Q: What surface of the target does this binder cover?

A: The binder, an antibody Fv, covers a patch of loops, with some helix and strand, on an N-acetylmuramoyl-L-alanine amidase from Streptosporangiales. All structures and outcomes here are computed rather than measured, so real binding may differ.

Q: Here are the sequences, numbered sequentially along each chain.

Target: MTINIVKRSAWNARPPRDPDAVVKVPWSKRIEFVVHHTEGPTTQTPREIQDFHMDERGWNDIGYNFLVRDDGTVYEGRGWDVRGAHATDHNVSGIGCSYIGMNSPTDAVKMAIRALYDEACAKAGRTLAKRAHLQVGNTDCPGTKLLAWVEAGMPVPAAAGADLPSDDDRLA

Starting design: VH: EVQLVQSGAEVKKPGSSVKVSCKASGYTSTLAAMHWVRQAPGQGLEWIGEIVPEYGLTNYNQKFKDRATLTVDKSTSTAYMELSSLRSEDTAVYYCARFELFDNPDDESVIWGQGTLVTVSS VL: DIQMTQSPSSVSASVGDRVTITCKASQGIDNNLAWYQQKPGKSPKLLIYAGNNLASGVPSRFSDSGSGTDFTLTISSLQPEDFATYFCQQDEFPPLTFGGGTKVEIK

A model of the two together, with the target as the first chain:
């Protein structure tokens, strides 16, 4: 495990509204990793985002599988093995990861998202497609800067060091 | 209604190649993987690999990686499995199978082709 | 690769009998186990998926129990159409792997 993930209990997550509506997804069905933004303040907590999704949108739980704060902190949303609510028709096939913010992702955010992507590929035993939300839905999410970064293959920012896995050219 | 219709039986000599087709009729998600599985006479099922039509992403059983090639022609909704350097132990019925991939978790379905017998003999 | 060990390899049974078939995974697969029925000359037919979901059109006499590594398929009262070979299959991780099969035949 190469990533520290803040578990649901650590941010006082609510349980799903209906435990029977929770769907487990085997790694054999994961084929893509979908990058989002919350389109809200960078100071929003995972619990505030969960409350919005559950109370205002009526969803069963926070919609994202993972969230990333602008300091690079990774939060467990629905986690690795649960169907998300992040992109219509892509919630089984895709792991949804959201930057907590709008269109000013830091290098720490990019490093954290790429680390989650790499871990997902290792767990699945395959290369997952690198996708932004607007590439799979009718939306402006995740904003122009994260979109460009995903389309470039999620490169690690130069300050992070040189030795990446040789996967930069596998997906467009 | 989705159906998978495979190409007909083939008889091959050792060292040759075979290409089995699997045509989908009806609507299918391009995100759902097409799987290939074989069954030797009197034996169990053996997974060869999978291909995701939307992305062209393949994943192979390591046993077949050097000899199997999976492809899809999206314009004809046809998947292909090619197996090269055939041996007598490759004699089997070859199946394509598709898991419908929906965001709705209930009533997932698995659709199998009818199977293609490939016989490898001298 | 995850090995699937299925037992017994065959069962002789009469109509009305309760039949149980076990499947053991070499490592944890959560509930990502499927059961298939296959009759001679036919493609496999899905009976149960994700360890506890009965496929559409499958009679309620078929059931599954277990999770993690140990799973059991039960046919509560065997019918003439149930004489077939049964396979378990894990779909947690590629490569997808199958049990060796259990042939259920007339006693």
């Amino acid at each position: 495990m190469t990533i520290n993930i803040v578990k649901r209990s650590a941010w006082n997550a609510r349980p799903p509204r209906d435990p029977d509506a929770v769907v487990k997804v085997p790694w054999s069905k994961r084929i893509e990793f979908v990058v989002h933004h919350t389109e809200g303040p960078t100071t929003q907590t995972p619990r505030e985002i969960q409350d919005f999704h559950m109370d205002e949108r009526g969803w069963n739980d926070i919609g994202y599988n993972f969230l990333v704060r602008d300091d690079g902190t990774v939060y467990e949303g629905r986690g690795w093995d649960v169907r998300g609510a992040h992109a219509t028709d892509h919630n089984v096939s895709g792991i949804g990861c959201s930057y907590i913010g709008m269109n000013s992702p830091t290098d720490a955010v990019k490093m954290a998202i790429r680390a989650l992507y790499d871990e997902a590929c290792a767990k699945a035993g395959r290369t997952l497609a690198k996708r932004a939300h607007l590439q799979v839905g009718n939306t402006d999410c995740p904003g122009t800067k994260l979109l460009a970064w995903v389309e470039a293959g999620m490169p690690v920012p130069a300050a992070a060091g040189a030795d990446l896995p040789s996967d930069d050219d596998r997906l467009a | 209604e989705v159906q998978l219709v495979q190409s007909g039986a083939e008889v091959k000599k050792p060292g040759s190649s075979v290409k089995v087709s699997c045509k989908a009729s009806g609507y299918t998600s391009t995100l759902a993987a097409m799987h290939w599985v074989r069954q030797a006479p009197g034996q169990g099922l053996e997974w060869i690999g999978e291909i995701v039509p939307e992305y062209g992403l393949t994943n192979y059983n390591q046993k077949f990686k050097d000899r199997a090639t999976l492809t899809v022609d999206k314009s004809t909704s046809t998947a292909y499995m090619e197996l090269s350097s055939l041996r007598s132990e490759d004699t089997a019925v070859y199946y394509c199978a598709r898991f419908e991939l929906f965001d709705n978790p209930d009533d997932e379905s698995v659709i199998w082709g009818q199977g293609t017998l490939v016989t490898v003999s001298s | 690769d995850i090995q699937m060990t299925q037992s017994p390899s065959s069962v002789s049974a009469s109509v009305g009998d309760r039949v149980t078939i076990t499947c053991k995974a070499s490592q944890g697969i959560d509930n990502n186990l499927a059961w298939y029925q296959q009759k001679p000359g036919k493609s496999p037919k899905l009976l149960i998926y994700a360890g506890n979901n009965l496929a559409s059109g499958v009679p309620s006499r078929f059931s599954d129990s277990g999770s993690g590594t140990d799973f059991t398929l039960t046919i509560s009262s065997l019918q003439p159409e149930d004489f077939a070979t049964y396979f378990c299959q894990q779909d947690e991780f590629p490569p997808l792997t199958f049990g060796g099969g259990t042939k259920v035949e007339i006693k």

Is the first step, heavy-chain Y55K, an upgrade?

A: No, a predicted downgrade. In CDR-H2, Y55 lies against target I31, E32, A129 and R131 and hydrogen-bonds to E32. The lysine variant has no reliable pose. Lysine might complement E32, but it probably misses the ring's broad packing and sits poorly beside positive R131. The starting design remains the reference, the best so far.

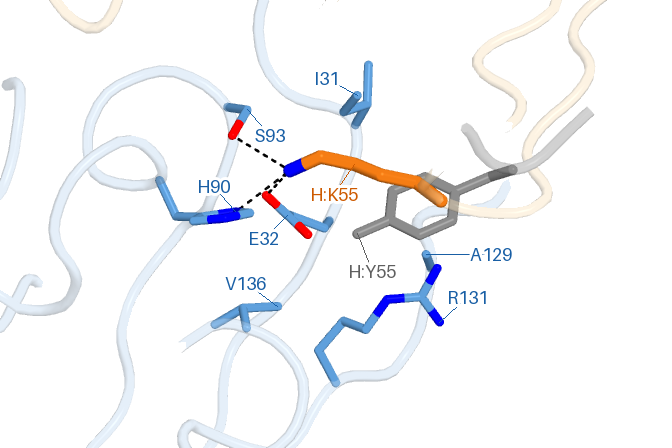
Heavy-chain Y55K near target I31, E32, A129 and R131, with the old side chain gray, the new one orange and target residues blue. Only one of the repeated predictions is pictured each time, with dashes for its possible hydrogen bonds; the description keeps to bonds found in a majority of the models.

Q: What does heavy-chain L101P+F102D do to the strength of the complex?

A: It is predicted to weaken it. In CDR-H3, L101 only grazes target K29, V92 and S93, and F102 grazes V92. Afterward, the binder's placement is uncertain. Proline may distort the loop, or aspartate may suit a hydrophobic position badly, but the effects cannot be separated.

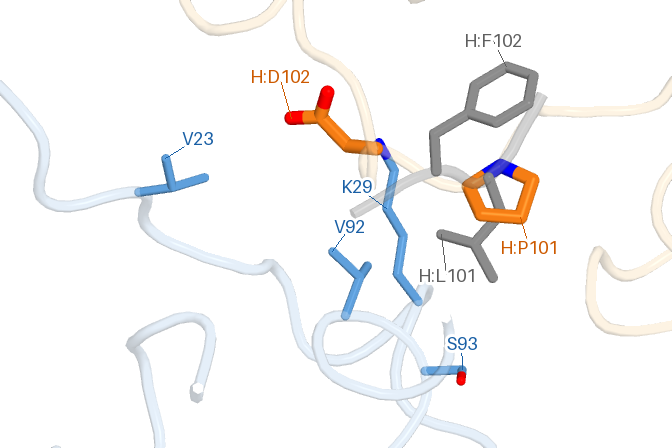
Heavy-chain L101P+F102D near target V23, K29, V92 and S93.

Q: Does heavy-chain L57S bind more tightly or more loosely than the reference?

A: Neither; it is expected to bind about as well. This CDR-H2 leucine rests on target A129, while serine makes no lasting contact, so that packing seems to contribute little. The reference keeps leucine.

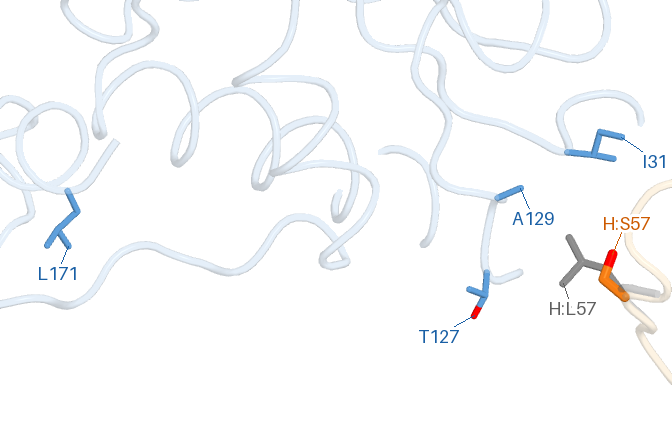
Heavy-chain L57S near target I31, T127 and A129.

Q: Is heavy-chain E108F + light-chain P94Y an upgrade?

A: No, a large predicted downgrade. E108 in CDR-H3 forms a salt bridge with target K29, and P94 in CDR-L3 sits against target S28. No dependable pose emerges with the two aromatics. Losing the charge pair, crowding the interface, or both could be responsible.

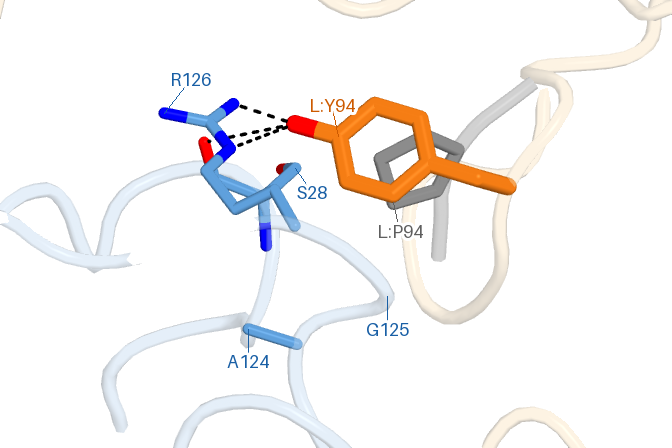
Light-chain P94Y near target S28, A124, G125 and R126.

Q: How does light-chain E92I affect the strength of the complex?

A: It weakens it greatly in the prediction. The backbone of E92, in CDR-L3, hydrogen-bonds to the backbone of target W27 and S28. The variant cannot be placed confidently. Isoleucine branches close to the main chain and may disturb that pairing.

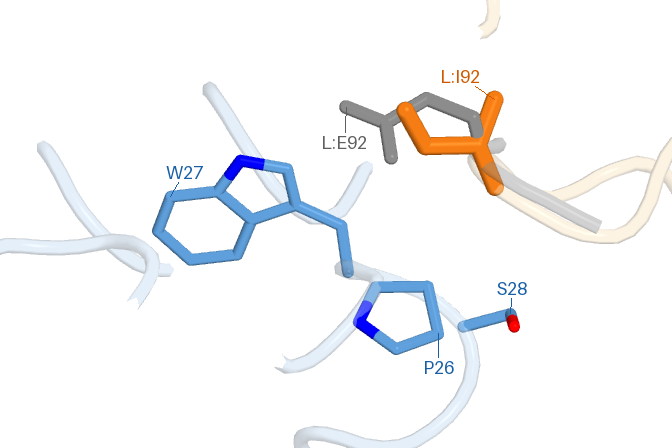
Light-chain E92I near target P26, W27 and S28.

Q: Is binding tighter or looser with heavy-chain E50Y?

A: Far looser, as modelled. E50 in CDR-H2 forms a salt bridge with target R126, and with tyrosine the pose becomes uncertain. A bulky, neutral ring probably cannot replace the carboxylate facing that arginine.

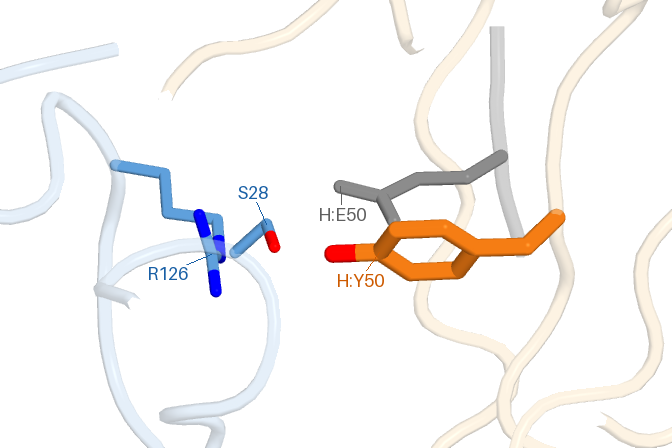
Heavy-chain E50Y near target S28 and R126.

Q: Is heavy-chain Y55A+L101D an upgrade?

A: No, a computed downgrade, with no trustworthy pose. Alanine removes the ring that covers target I31, E32, A129 and R131, while aspartate adds charge where leucine brushes target K29, V92 and S93. Either mutation could be costly. The reference is still the starting design.

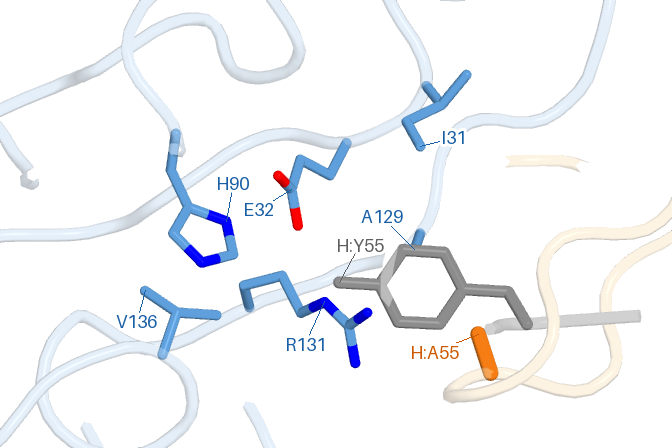
Heavy-chain Y55A near target I31, E32, A129 and R131.

Q: What does light-chain D91E+P94T do to the strength of the complex?

A: It is predicted to strengthen it greatly, and this becomes the reference. In CDR-L3, position 91 keeps its backbone hydrogen bond to target S28. Where proline presses on S28, threonine only skims target S28, A124, G125 and R126. Elsewhere, heavy-chain P105 gains a backbone hydrogen bond to target K29, and light-chain E92 settles against target P26. The local contacts hardly explain so large a gain. The loop may seat better, but neither mutation can be credited alone.

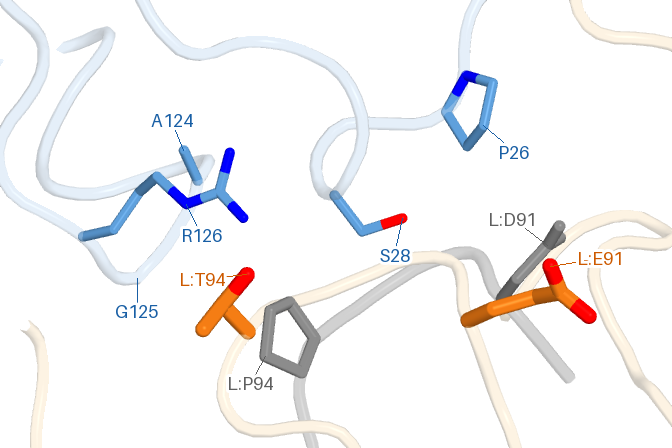
Light-chain D91E+P94T near target P26, S28, A124, G125 and R126.

Q: Does heavy-chain L57F bind more tightly or more loosely than this new reference?

A: More loosely, by prediction, so leucine stays. Leucine now lies along target T127, L128 and A129, and phenylalanine covers the same residues. Light-chain T94 gains packing with target S28 and a hydrogen bond to the backbone of target A124, but heavy-chain P105 loses its bond to target K29. The larger ring may shift the binder unfavorably.

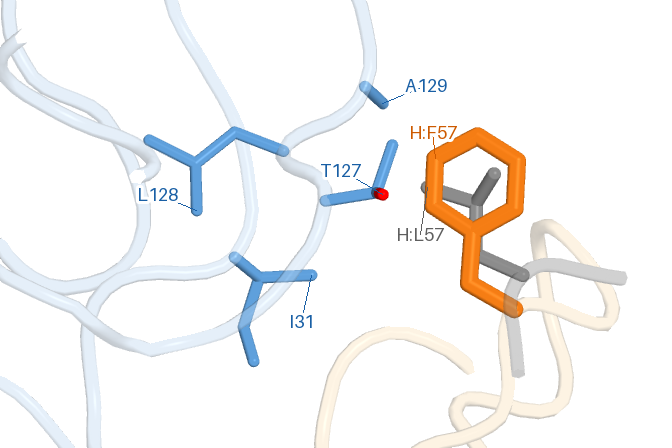
Heavy-chain L57F near target I31, T127, L128 and A129.

Q: Is light-chain N32F an upgrade?

A: Yes, a predicted upgrade, and it is carried forward. In CDR-L1, asparagine meets target P26, whereas phenylalanine spreads across K24, V25 and P26. A flat hydrophobic ring plausibly suits this stretch, since proline, valine and the stem of lysine all offer nonpolar surface. Light-chain E92 trades its packing on target P26 for a hydrogen bond to the backbone of target W27, and light-chain T94 closes on target S28. Heavy-chain P105 loses its bond to target K29, so that bond appears dispensable.

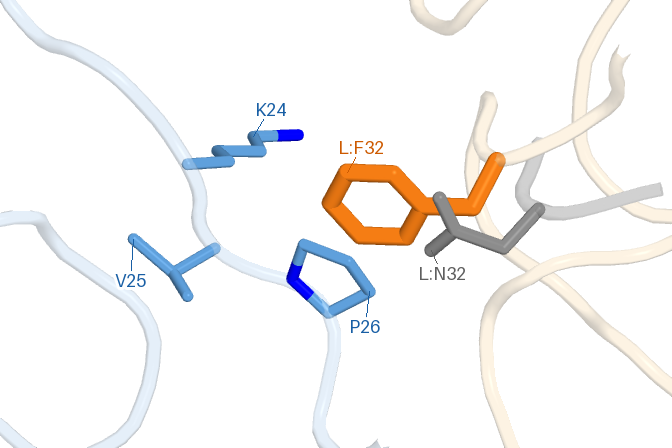
Light-chain N32F near target K24, V25 and P26.

Q: What does heavy-chain A33L do to the strength of the complex?

A: It is expected to strengthen it, and it joins the reference. This CDR-H1 alanine has no stable target contact, but leucine reaches target I31, probably filling a gap beside that hydrophobic side chain. Heavy-chain L101 also gains packing with target S93, and heavy-chain D103 a hydrogen bond to the backbone of target H90. In exchange, heavy-chain L31 leaves target H90, and heavy-chain Y55 loses a hydrogen bond it makes to target R131 in the preceding reference.

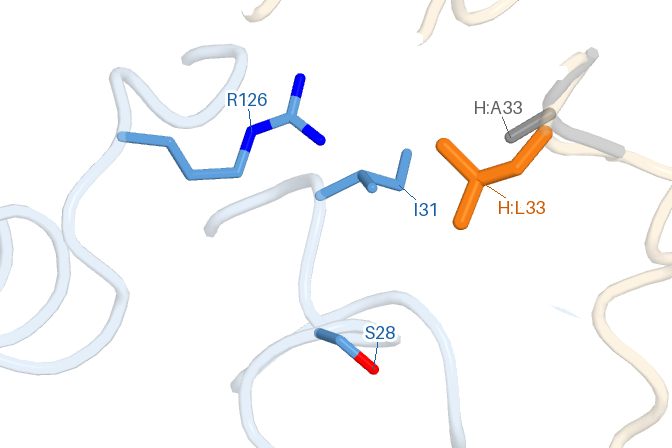
Heavy-chain A33L near target S28, I31 and R126.

Q: Does heavy-chain L33G make binding tighter or looser?

A: Looser, in the prediction. Glycine has no side chain to reach target I31. The heavy-chain L31 and Y55 contacts just lost return, and heavy-chain D103 bonds to the backbone of target V92, apparently without compensating. This supports the value of leucine's packing, and leucine stays.

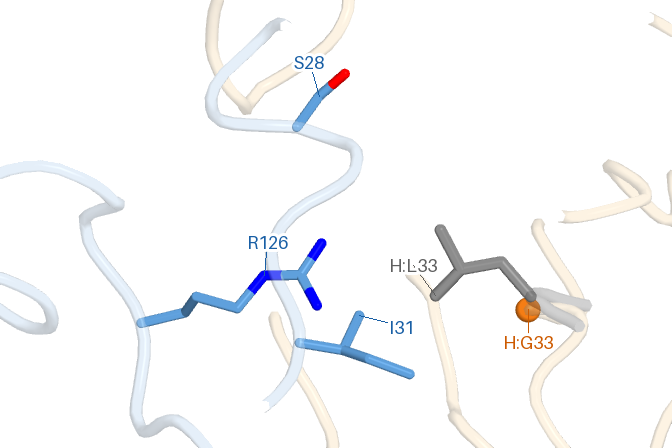
Heavy-chain L33G near target S28, I31 and R126.

Q: Is light-chain E92Q an upgrade?

A: No, more of a sidegrade as modelled, so glutamate stays. Glutamine preserves both the backbone pairing with target W27 and S28 and the side-chain hydrogen bond to the W27 backbone. Alongside the isoleucine step, this suggests that shape and polarity matter more here than charge.

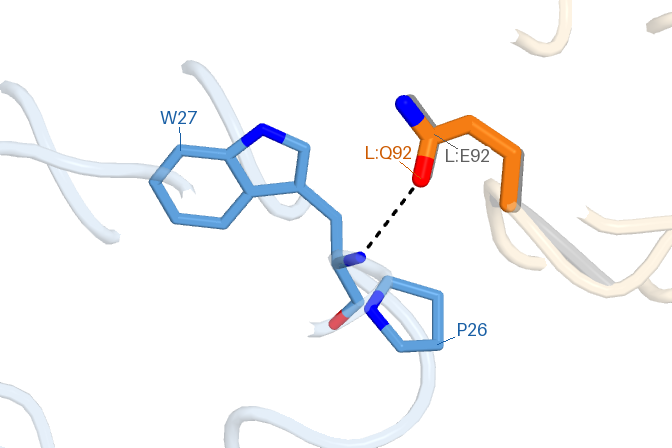
Light-chain E92Q near target P26 and W27.

Q: What does light-chain E91Q do to the strength of the complex?

A: Nothing notable is predicted, and the reference is unchanged. Both residues bond to target S28 through their own backbone, which may be why the charge matters little. Heavy-chain D103 gains a hydrogen bond to the backbone of target V92, without evident benefit.

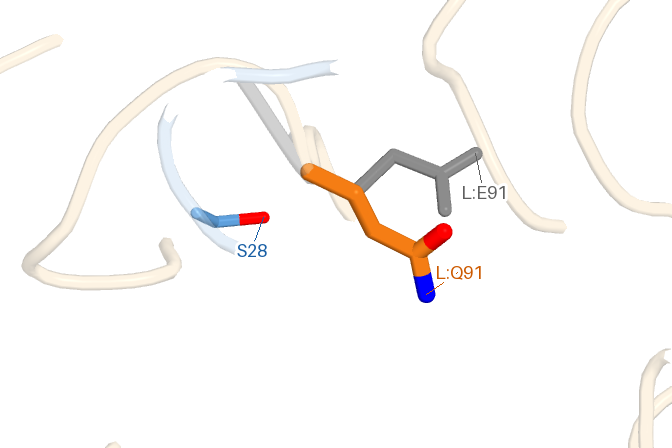
Light-chain E91Q near target S28.

Q: Which design ranks best overall?

A: The one carrying heavy-chain A33L and light-chain N32F+D91E+P94T. It is predicted to bind far better than the start, with a confidently modelled interface.

Final design: VH: EVQLVQSGAEVKKPGSSVKVSCKASGYTSTLALMHWVRQAPGQGLEWIGEIVPEYGLTNYNQKFKDRATLTVDKSTSTAYMELSSLRSEDTAVYYCARFELFDNPDDESVIWGQGTLVTVSS VL: DIQMTQSPSSVSASVGDRVTITCKASQGIDNFLAWYQQKPGKSPKLLIYAGNNLASGVPSRFSDSGSGTDFTLTISSLQPEDFATYFCQQEEFTPLTFGGGTKVEIK

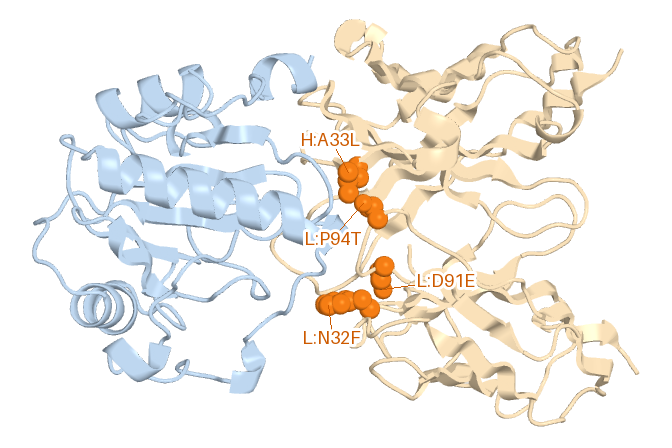
The whole final complex, with the target pale blue, the binder pale orange and side chains that differ from the start as orange spheres.

Q: What does this target want from a binder?

A: The predictions favor hydrophobic cover in two places: an aromatic at light-chain 32 over target K24 to P26, and leucine at heavy-chain 33, joining heavy-chain L31, V52 and Y55 around target I31.

They also favor keeping acidic partners for the target's basic residues. Heavy-chain E50 with target R126 has the clearest support. Heavy-chain E108 with target K29 is changed only in a double mutation, and light-chain D30 with target K24 is untested, as are the hydrogen bonds from heavy-chain D103 to the target loop around N91.

In CDR-L3, backbone bonds hold target W27 and S28. The preferred light chain combines E91 with T94, and glutamine serves about as well as glutamate at either 91 or 92.

The predictions disfavor isoleucine at light-chain 92 and, on the heavy chain, glycine at 33, tyrosine at 50, lysine at 55 and phenylalanine at 57. Added bulk seems to help where it reaches more nonpolar target surface without replacing a salt bridge.